Q: The target is a bacterial DUF438 domain-containing protein.

Target sequence: MSEFIDNEGRIILPTGSLSVSELVSLLNTIPIEVTFVDAQDTVRYFSQAKDRVFTRTRAIIGRKVQQCHPPASVPLVQKILDDFRSGARDSAAFWITHKQKFVHIEYFALRNEQGGYLGTLEVTQDLTERKKLEGERRLDGP

Starting minibinder sequence: MEVTREEMLELLVQPEALDAWVDMMKVGDDPDNALEDARRYLKKESDDLVQFRYEYYLEYLEQQ

The predicted pose of the binder on its target:
Amino acid sequence: MSEFIDNEGRIILPTGSLSVSELVSLLNTIPIEVTFVDAQDTVRYFSQAKDRVFTRTRAIIGRKVQQCHPPASVPLVQKILDDFRSGARDSAAFWITHKQKFVHIEYFALRNEQGGYLGTLEVTQDLTERKKLEGERRLDGP
Amino acid sequence: MEVTREEMLELLVQPEALDAWVDMMKVGDDPDNALEDARRYLKKESDDLVQFRYEYYLEYLEQQ
Repeated sequence: MSEFIDNEGRIILPTGSLSVSELVSLLNTIPIEVTFVDAQDTVRYFSQAKDRVFTRTRAIIGRKVQQCHPPASVPLVQKILDDFRSGARDSAAFWITHKQKFVHIEYFALRNEQGGYLGTLEVTQDLTERKKLEGERRLDGP
Repeated sequence: MEVTREEMLELLVQPEALDAWVDMMKVGDDPDNALEDARRYLKKESDDLVQFRYEYYLEYLEQQ
């Protein structure tokens, strides 16, 4: 623990350090929704992004990700997980219209330094307004 | 509060409850078929999974 935590209780990272409070705020402030599923398909974490597209509750923590999907979705989810575990691919992306929002979803295989599968990161973004942006807006005031 | 499997299922098969967790779905097909399939599946799920979906729905309602 002391190797990865400094004297102020900050998490030591390759490029700096963060307190737990800073890390939580950071993950909840970025305009994306993340969910992490470990190598045993267990849901371990989700960020509490403002105005989430997809509702998440703490009830899913510790559950197999397949149990969190309706039966019709399970084969697609399982295929992605199997491909990530075998190394057949490292990401999958798709996008849908959900409740009148343009939603982009990416799954990423997370791997350790030896290439071993650590789990899957789901990244979800509501791009409805951002895909409408044109031109430039500079940081020049009110 | 002791809620039986049958009491949980009676709530969970209602359209509002099905829609709540089916809304987690990223499947874009016919929603009426998805709801009917989910309802049919729920009645066959283990007590543990029924309990899980019930707890999910209660917490979902707190967030509404």

A: All structures and binding effects discussed here are predictions, and none is measured.

Q: What happens with Phe52 to Leu and Glu59 to His in the binder?

A: The mutant scores below the starting design, our reference. In helix 4, Phe52 nestles against the target's Ala59, Ile60, Arg63, Gln67 and Cys68, while Glu59 forms a salt bridge with target Arg58. Losing the ring or the charge could matter, but the mutant cannot be placed reliably.

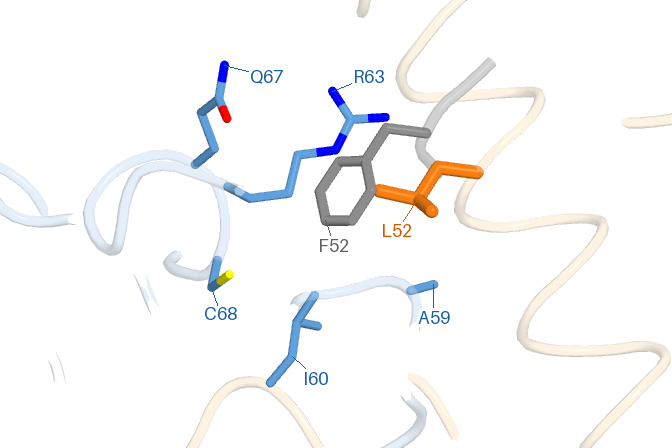
Phe52 to Leu, with the old side chain gray, the new one orange, and target residues including Ile60 and Cys68 blue. These views use one predicted model apiece and draw its polar contacts as dashes; some don't hold up in repeat predictions, and the text doesn't count them.

Q: What about Asp23 to Tyr with Tyr56 to Phe?

A: That is a predicted loss. It removes the helix 2 charge that pairs with target Lys99 and the helix 4 hydroxyl that bonds to the backbone of target Thr55. The new arrangement is uncertain, and either change could be responsible.

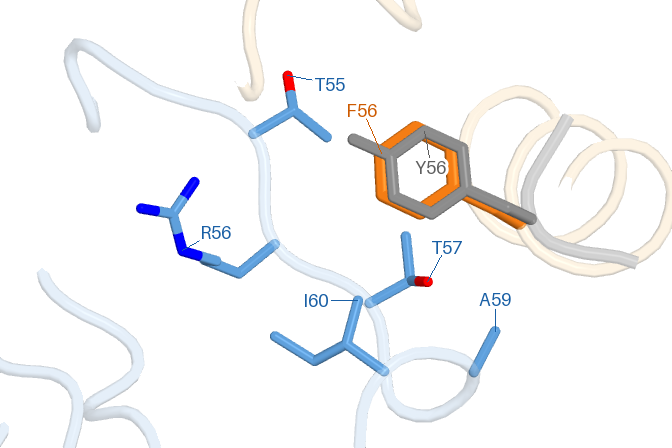
Tyr56 to Phe near target Thr55, Thr57 and Ile60.

Q: And Trp21 to Ala with Lys26 to Leu?

A: This is expected to be a much weaker binder. Trp21 in helix 2 only grazes target His69 and Pro70, but the loop residue Lys26 lies against target Phe54, Phe94 and Ile105 and pairs with Glu122. Leucine cannot make that salt bridge, though with paired changes and no dependable pose, the cause stays open.

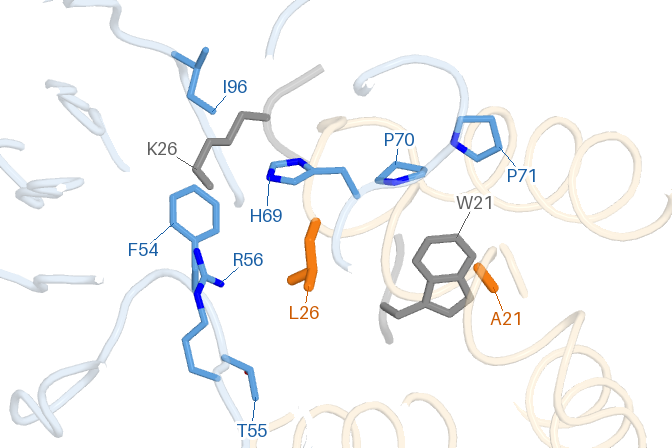
Trp21 to Ala and Lys26 to Leu, overlaid on the reference pose near target Phe54, His69 and Pro70.

Q: How does Leu42 to Ile fare?

A: It scores about level with the reference, which stays. Neither side chain keeps steady contact with the target from this helix 3 position.

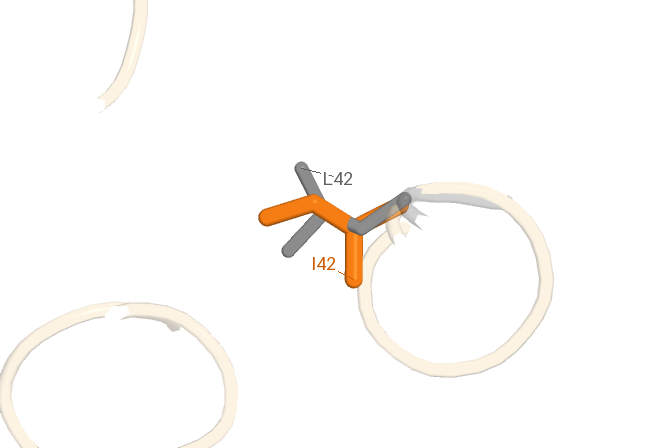
Leu42 to Ile, with no target residue near enough to draw.

Q: What do Trp21 to Ile and Glu59 to Thr do?

A: They give a large predicted loss, with no trustworthy placement. Threonine cannot keep the salt bridge to target Arg58. Both mutants lacking Trp21 fall sharply, so its ring may support the binder's fold, but neither isolates it.

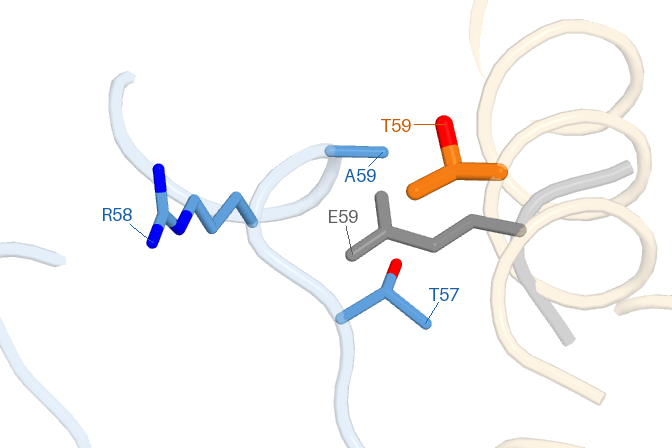
Glu59 to Thr beside target Thr57, Arg58 and Ala59.

Q: And Phe52 to Asn alone?

A: It scores below the reference. Its binding geometry is unresolved, but a small polar amide probably cannot cover the largely nonpolar patch around target Ile60 and Cys68 as the ring does.

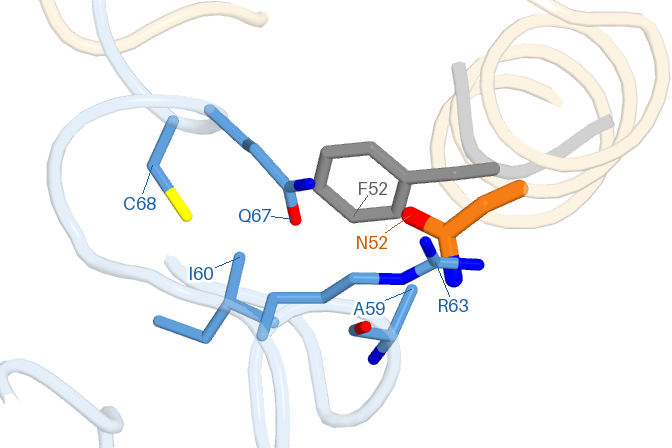
Phe52 to Asn, overlaid on the reference pose near target Ile60 and Cys68.

Q: What about Phe52 to Met with Arg53 to Asn?

A: The pair is expected to bind more weakly, and no clear pose emerges. Methionine is hydrophobic but lacks the flat ring, and asparagine may be too short to keep Arg53's hydrogen bond to the backbone of target Gln67.

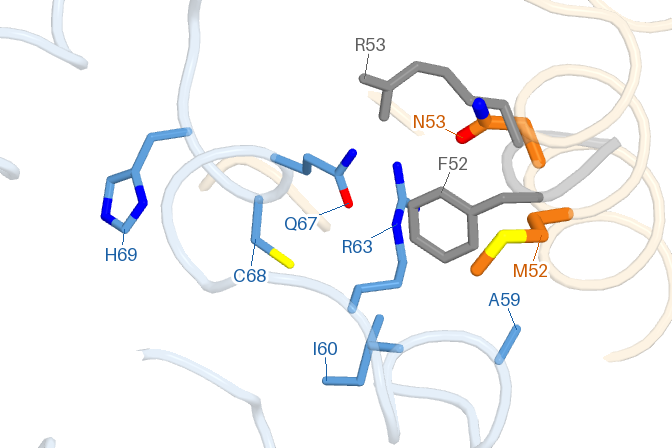
Phe52 to Met and Arg53 to Asn near target Ile60, Gln67 and Cys68.

Q: How does Phe52 to Tyr compare?

A: It is a predicted loss too. The ring survives, so the patch around target Ile60 may lack room or a partner for the added hydroxyl. There is no reliable structure to confirm this.

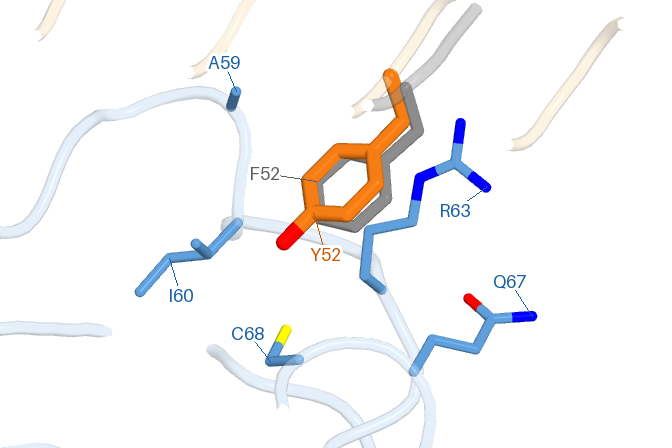
Phe52 to Tyr among target Ile60, Arg63 and Cys68.

Q: What happens with Leu49 to Gln?

A: This mutant scores far above the reference and replaces it. Leucine in helix 4 merely rests against target Gln67, whereas glutamine hydrogen-bonds to both its backbone and its side chain. Matching amide to amide probably explains the gain. Nearby, binder Asp48 also bonds to Gln67 and binder Glu55 pairs with target Arg63, although hydrogen bonds to the backbone of target Arg56 and Arg58 disappear.

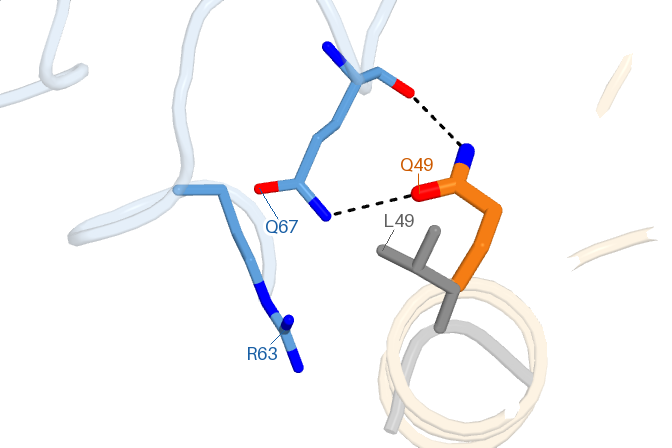
Leu49 to Gln beside target Arg63 and Gln67.

Q: From there, what does Met24 to Lys do?

A: It brings a large predicted loss. Met24 in helix 2 touches target Cys68, and its backbone bonds to target Arg56. The mutant's position is uncertain, but a positive charge probably suits neither that nonpolar contact nor the nearby arginine.

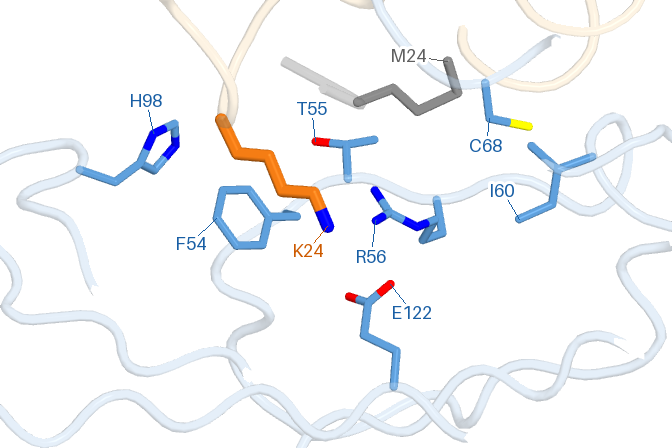
Met24 to Lys, overlaid on the reference pose near target Arg56 and Cys68.

Q: And Tyr56 to Phe with Glu59 to Lys?

A: That scores far below the reference, without a credible pose. The hydroxyl that bonds to target Thr55 is gone, and a positive charge replaces the partner of target Arg58. Repulsion is plausible, though not isolated here.

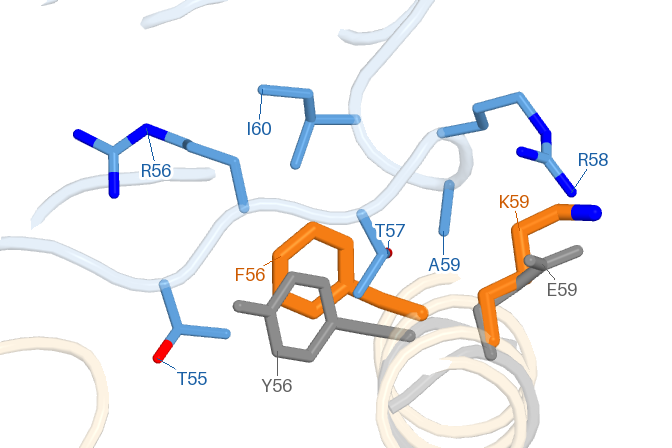
Tyr56 to Phe and Glu59 to Lys, overlaid on the reference pose near target Thr55 and Arg58.

Q: What about Asp23 to Ser with Tyr56 to Phe?

A: This is a predicted gain, and both substitutions enter the reference. Ser23 gives up the salt bridge to target Lys99 but hydrogen-bonds with target Thr55, including backbone to backbone. Phe56 loses its bond to Thr55 while staying against target Thr57 and Ile60, and binder Met25 reaches target Cys68. Since Phe56 also appears in losing mutants, serine may compensate for the missing hydroxyl, but the credit belongs to the pair.

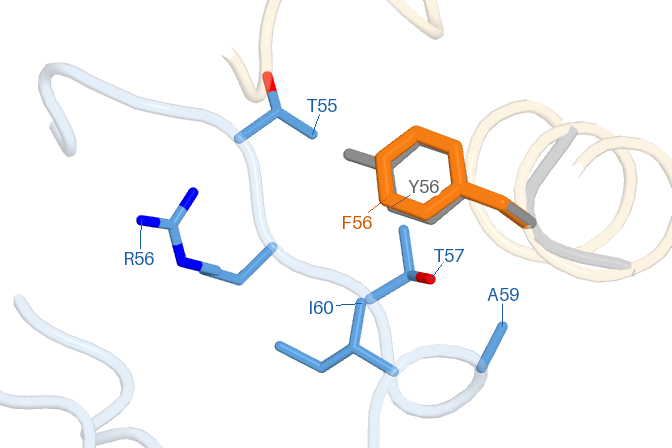
Tyr56 to Phe beside target Thr55, Thr57 and Ile60.

Q: How do Asp48 to Ser and Glu59 to Lys fare?

A: The mutant is expected to be a far weaker binder. Asp48 in helix 4 engages target Arg63 and Gln67, and Glu59 lies against target Thr57. No firm pose is available, but removing acids and adding lysine probably clashes with this arginine-bearing surface's charge.

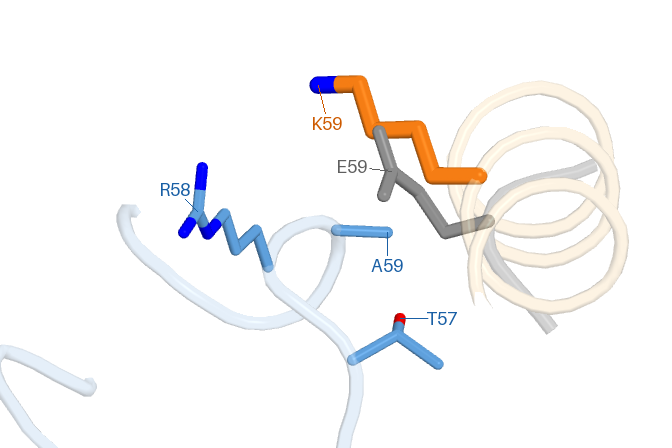
Glu59 to Lys, overlaid on the reference pose near target Thr57 and Arg58.

Q: And Ser23 to Asp with Gln49 to Leu?

A: Restoring these starting residues scores below the reference. Asp23 regains target Lys99 and bonds to target Thr55 and His98. However, Leu49 and Asp48 make no hydrogen bonds to target Gln67, and Lys26 leaves target Phe94 and Ile105. Those losses seem to outweigh the gains.

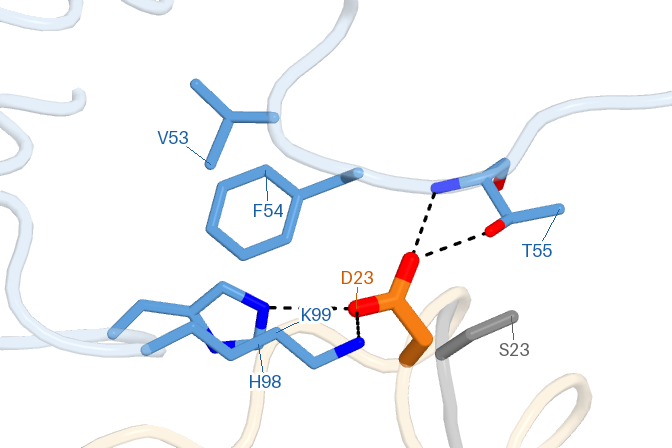
Ser23 to Asp near target Thr55, His98 and Lys99.

Q: What comes of Phe56 to Asn with Glu59 to Gln?

A: A large predicted loss follows. Asn56 hydrogen-bonds to target Thr57, and Gln59 to the backbone of target Arg58 and Ala59. Yet the ring's contact with target Ile60 vanishes, Ser23 releases target Thr55, and Met24 leaves target Cys68. New hydrogen bonds apparently do not repay those losses.

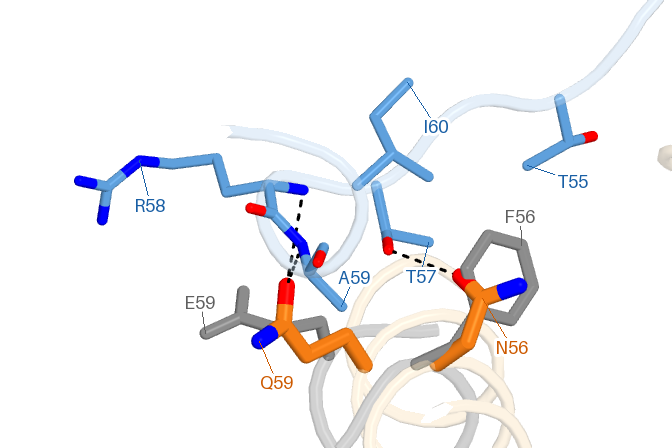
Phe56 to Asn and Glu59 to Gln near target Thr57, Arg58 and Ile60.

Q: What does Lys26 to Leu do alone?

A: It scores far below the reference. Leucine keeps only target Phe94, losing Phe54, Ile105 and the Glu122 salt bridge. The binder shifts, and Ser23 and Met24 lose their bonds to target Thr55 and Arg56. Lysine's long nonpolar stem and charged tip appear to anchor the loop, despite the like charge of target Arg56 nearby.

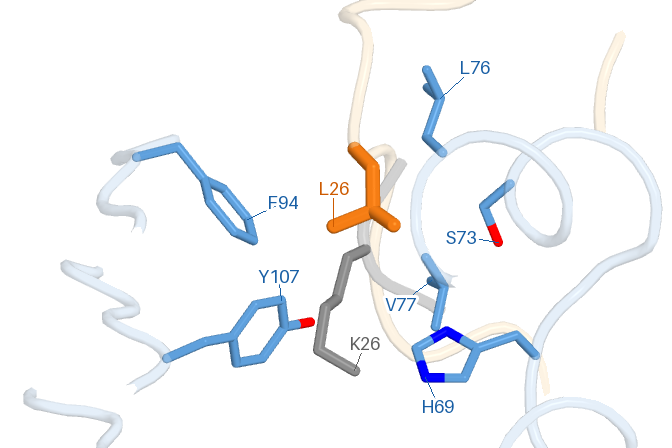
Lys26 to Leu, with the old binder overlaid on the new pose near target His69, Phe94 and Tyr107.

Q: And Val3 to Ile with Pro31 to Asn?

A: This is expected to be a stronger binder and becomes the reference. Both positions lie in loops without steady target contact before or after, so direct contacts do not explain it. Elsewhere, binder Val27 gains a backbone hydrogen bond to target His98, while binder Asp29 meets His98 and bonds to the backbone of target Lys99. Removing proline may let that loop adjust, but neither substitution is tested alone.

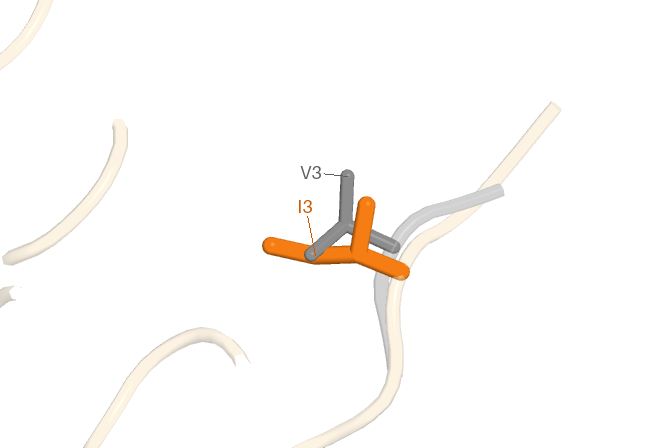
Val3 to Ile, with no target residue near enough to draw.

Q: Which design is best overall?

A: That latest reference, which scores far above the start and has a confidently predicted interface. It carries Val3 to Ile, Asp23 to Ser, Pro31 to Asn, Leu49 to Gln and Tyr56 to Phe.

Final sequence: MEITREEMLELLVQPEALDAWVSMMKVGDDNDNALEDARRYLKKESDDQVQFRYEFYLEYLEQQ

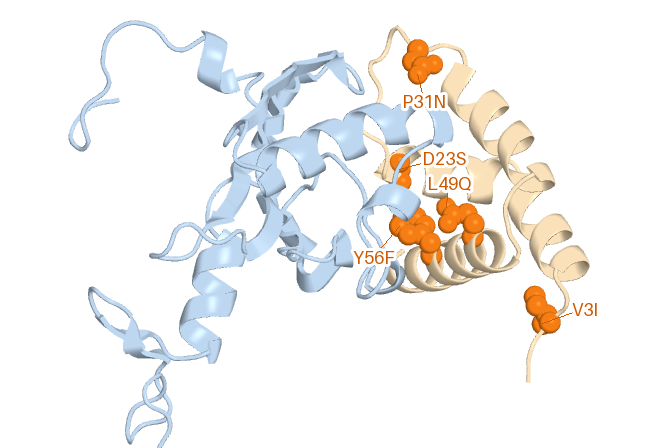
The final complex, with the target pale blue, the binder pale orange and side chains differing from the start as orange spheres.

Q: What does this target want from a binder?

A: Along helix 4, the predictions favor glutamine at 49 to hydrogen-bond with target Gln67, and phenylalanine at 52 against target Ile60 and Cys68. Paired substitutions also suggest a ring at 56 and acids at 48 and 59, facing target Arg63 and Arg58.

In helix 2 and the following loop, they favor methionine at 24 against target Cys68, and lysine at 26 to cross a hydrophobic patch and reach target Glu122. Ser23 with Phe56, and Ile3 with Asn31, are supported only as pairs.

They argue against asparagine or tyrosine at 52, lysine at 24 and leucine at 26, and, less directly, against lysine at 59, a small polar residue at 56 or replacing Trp21.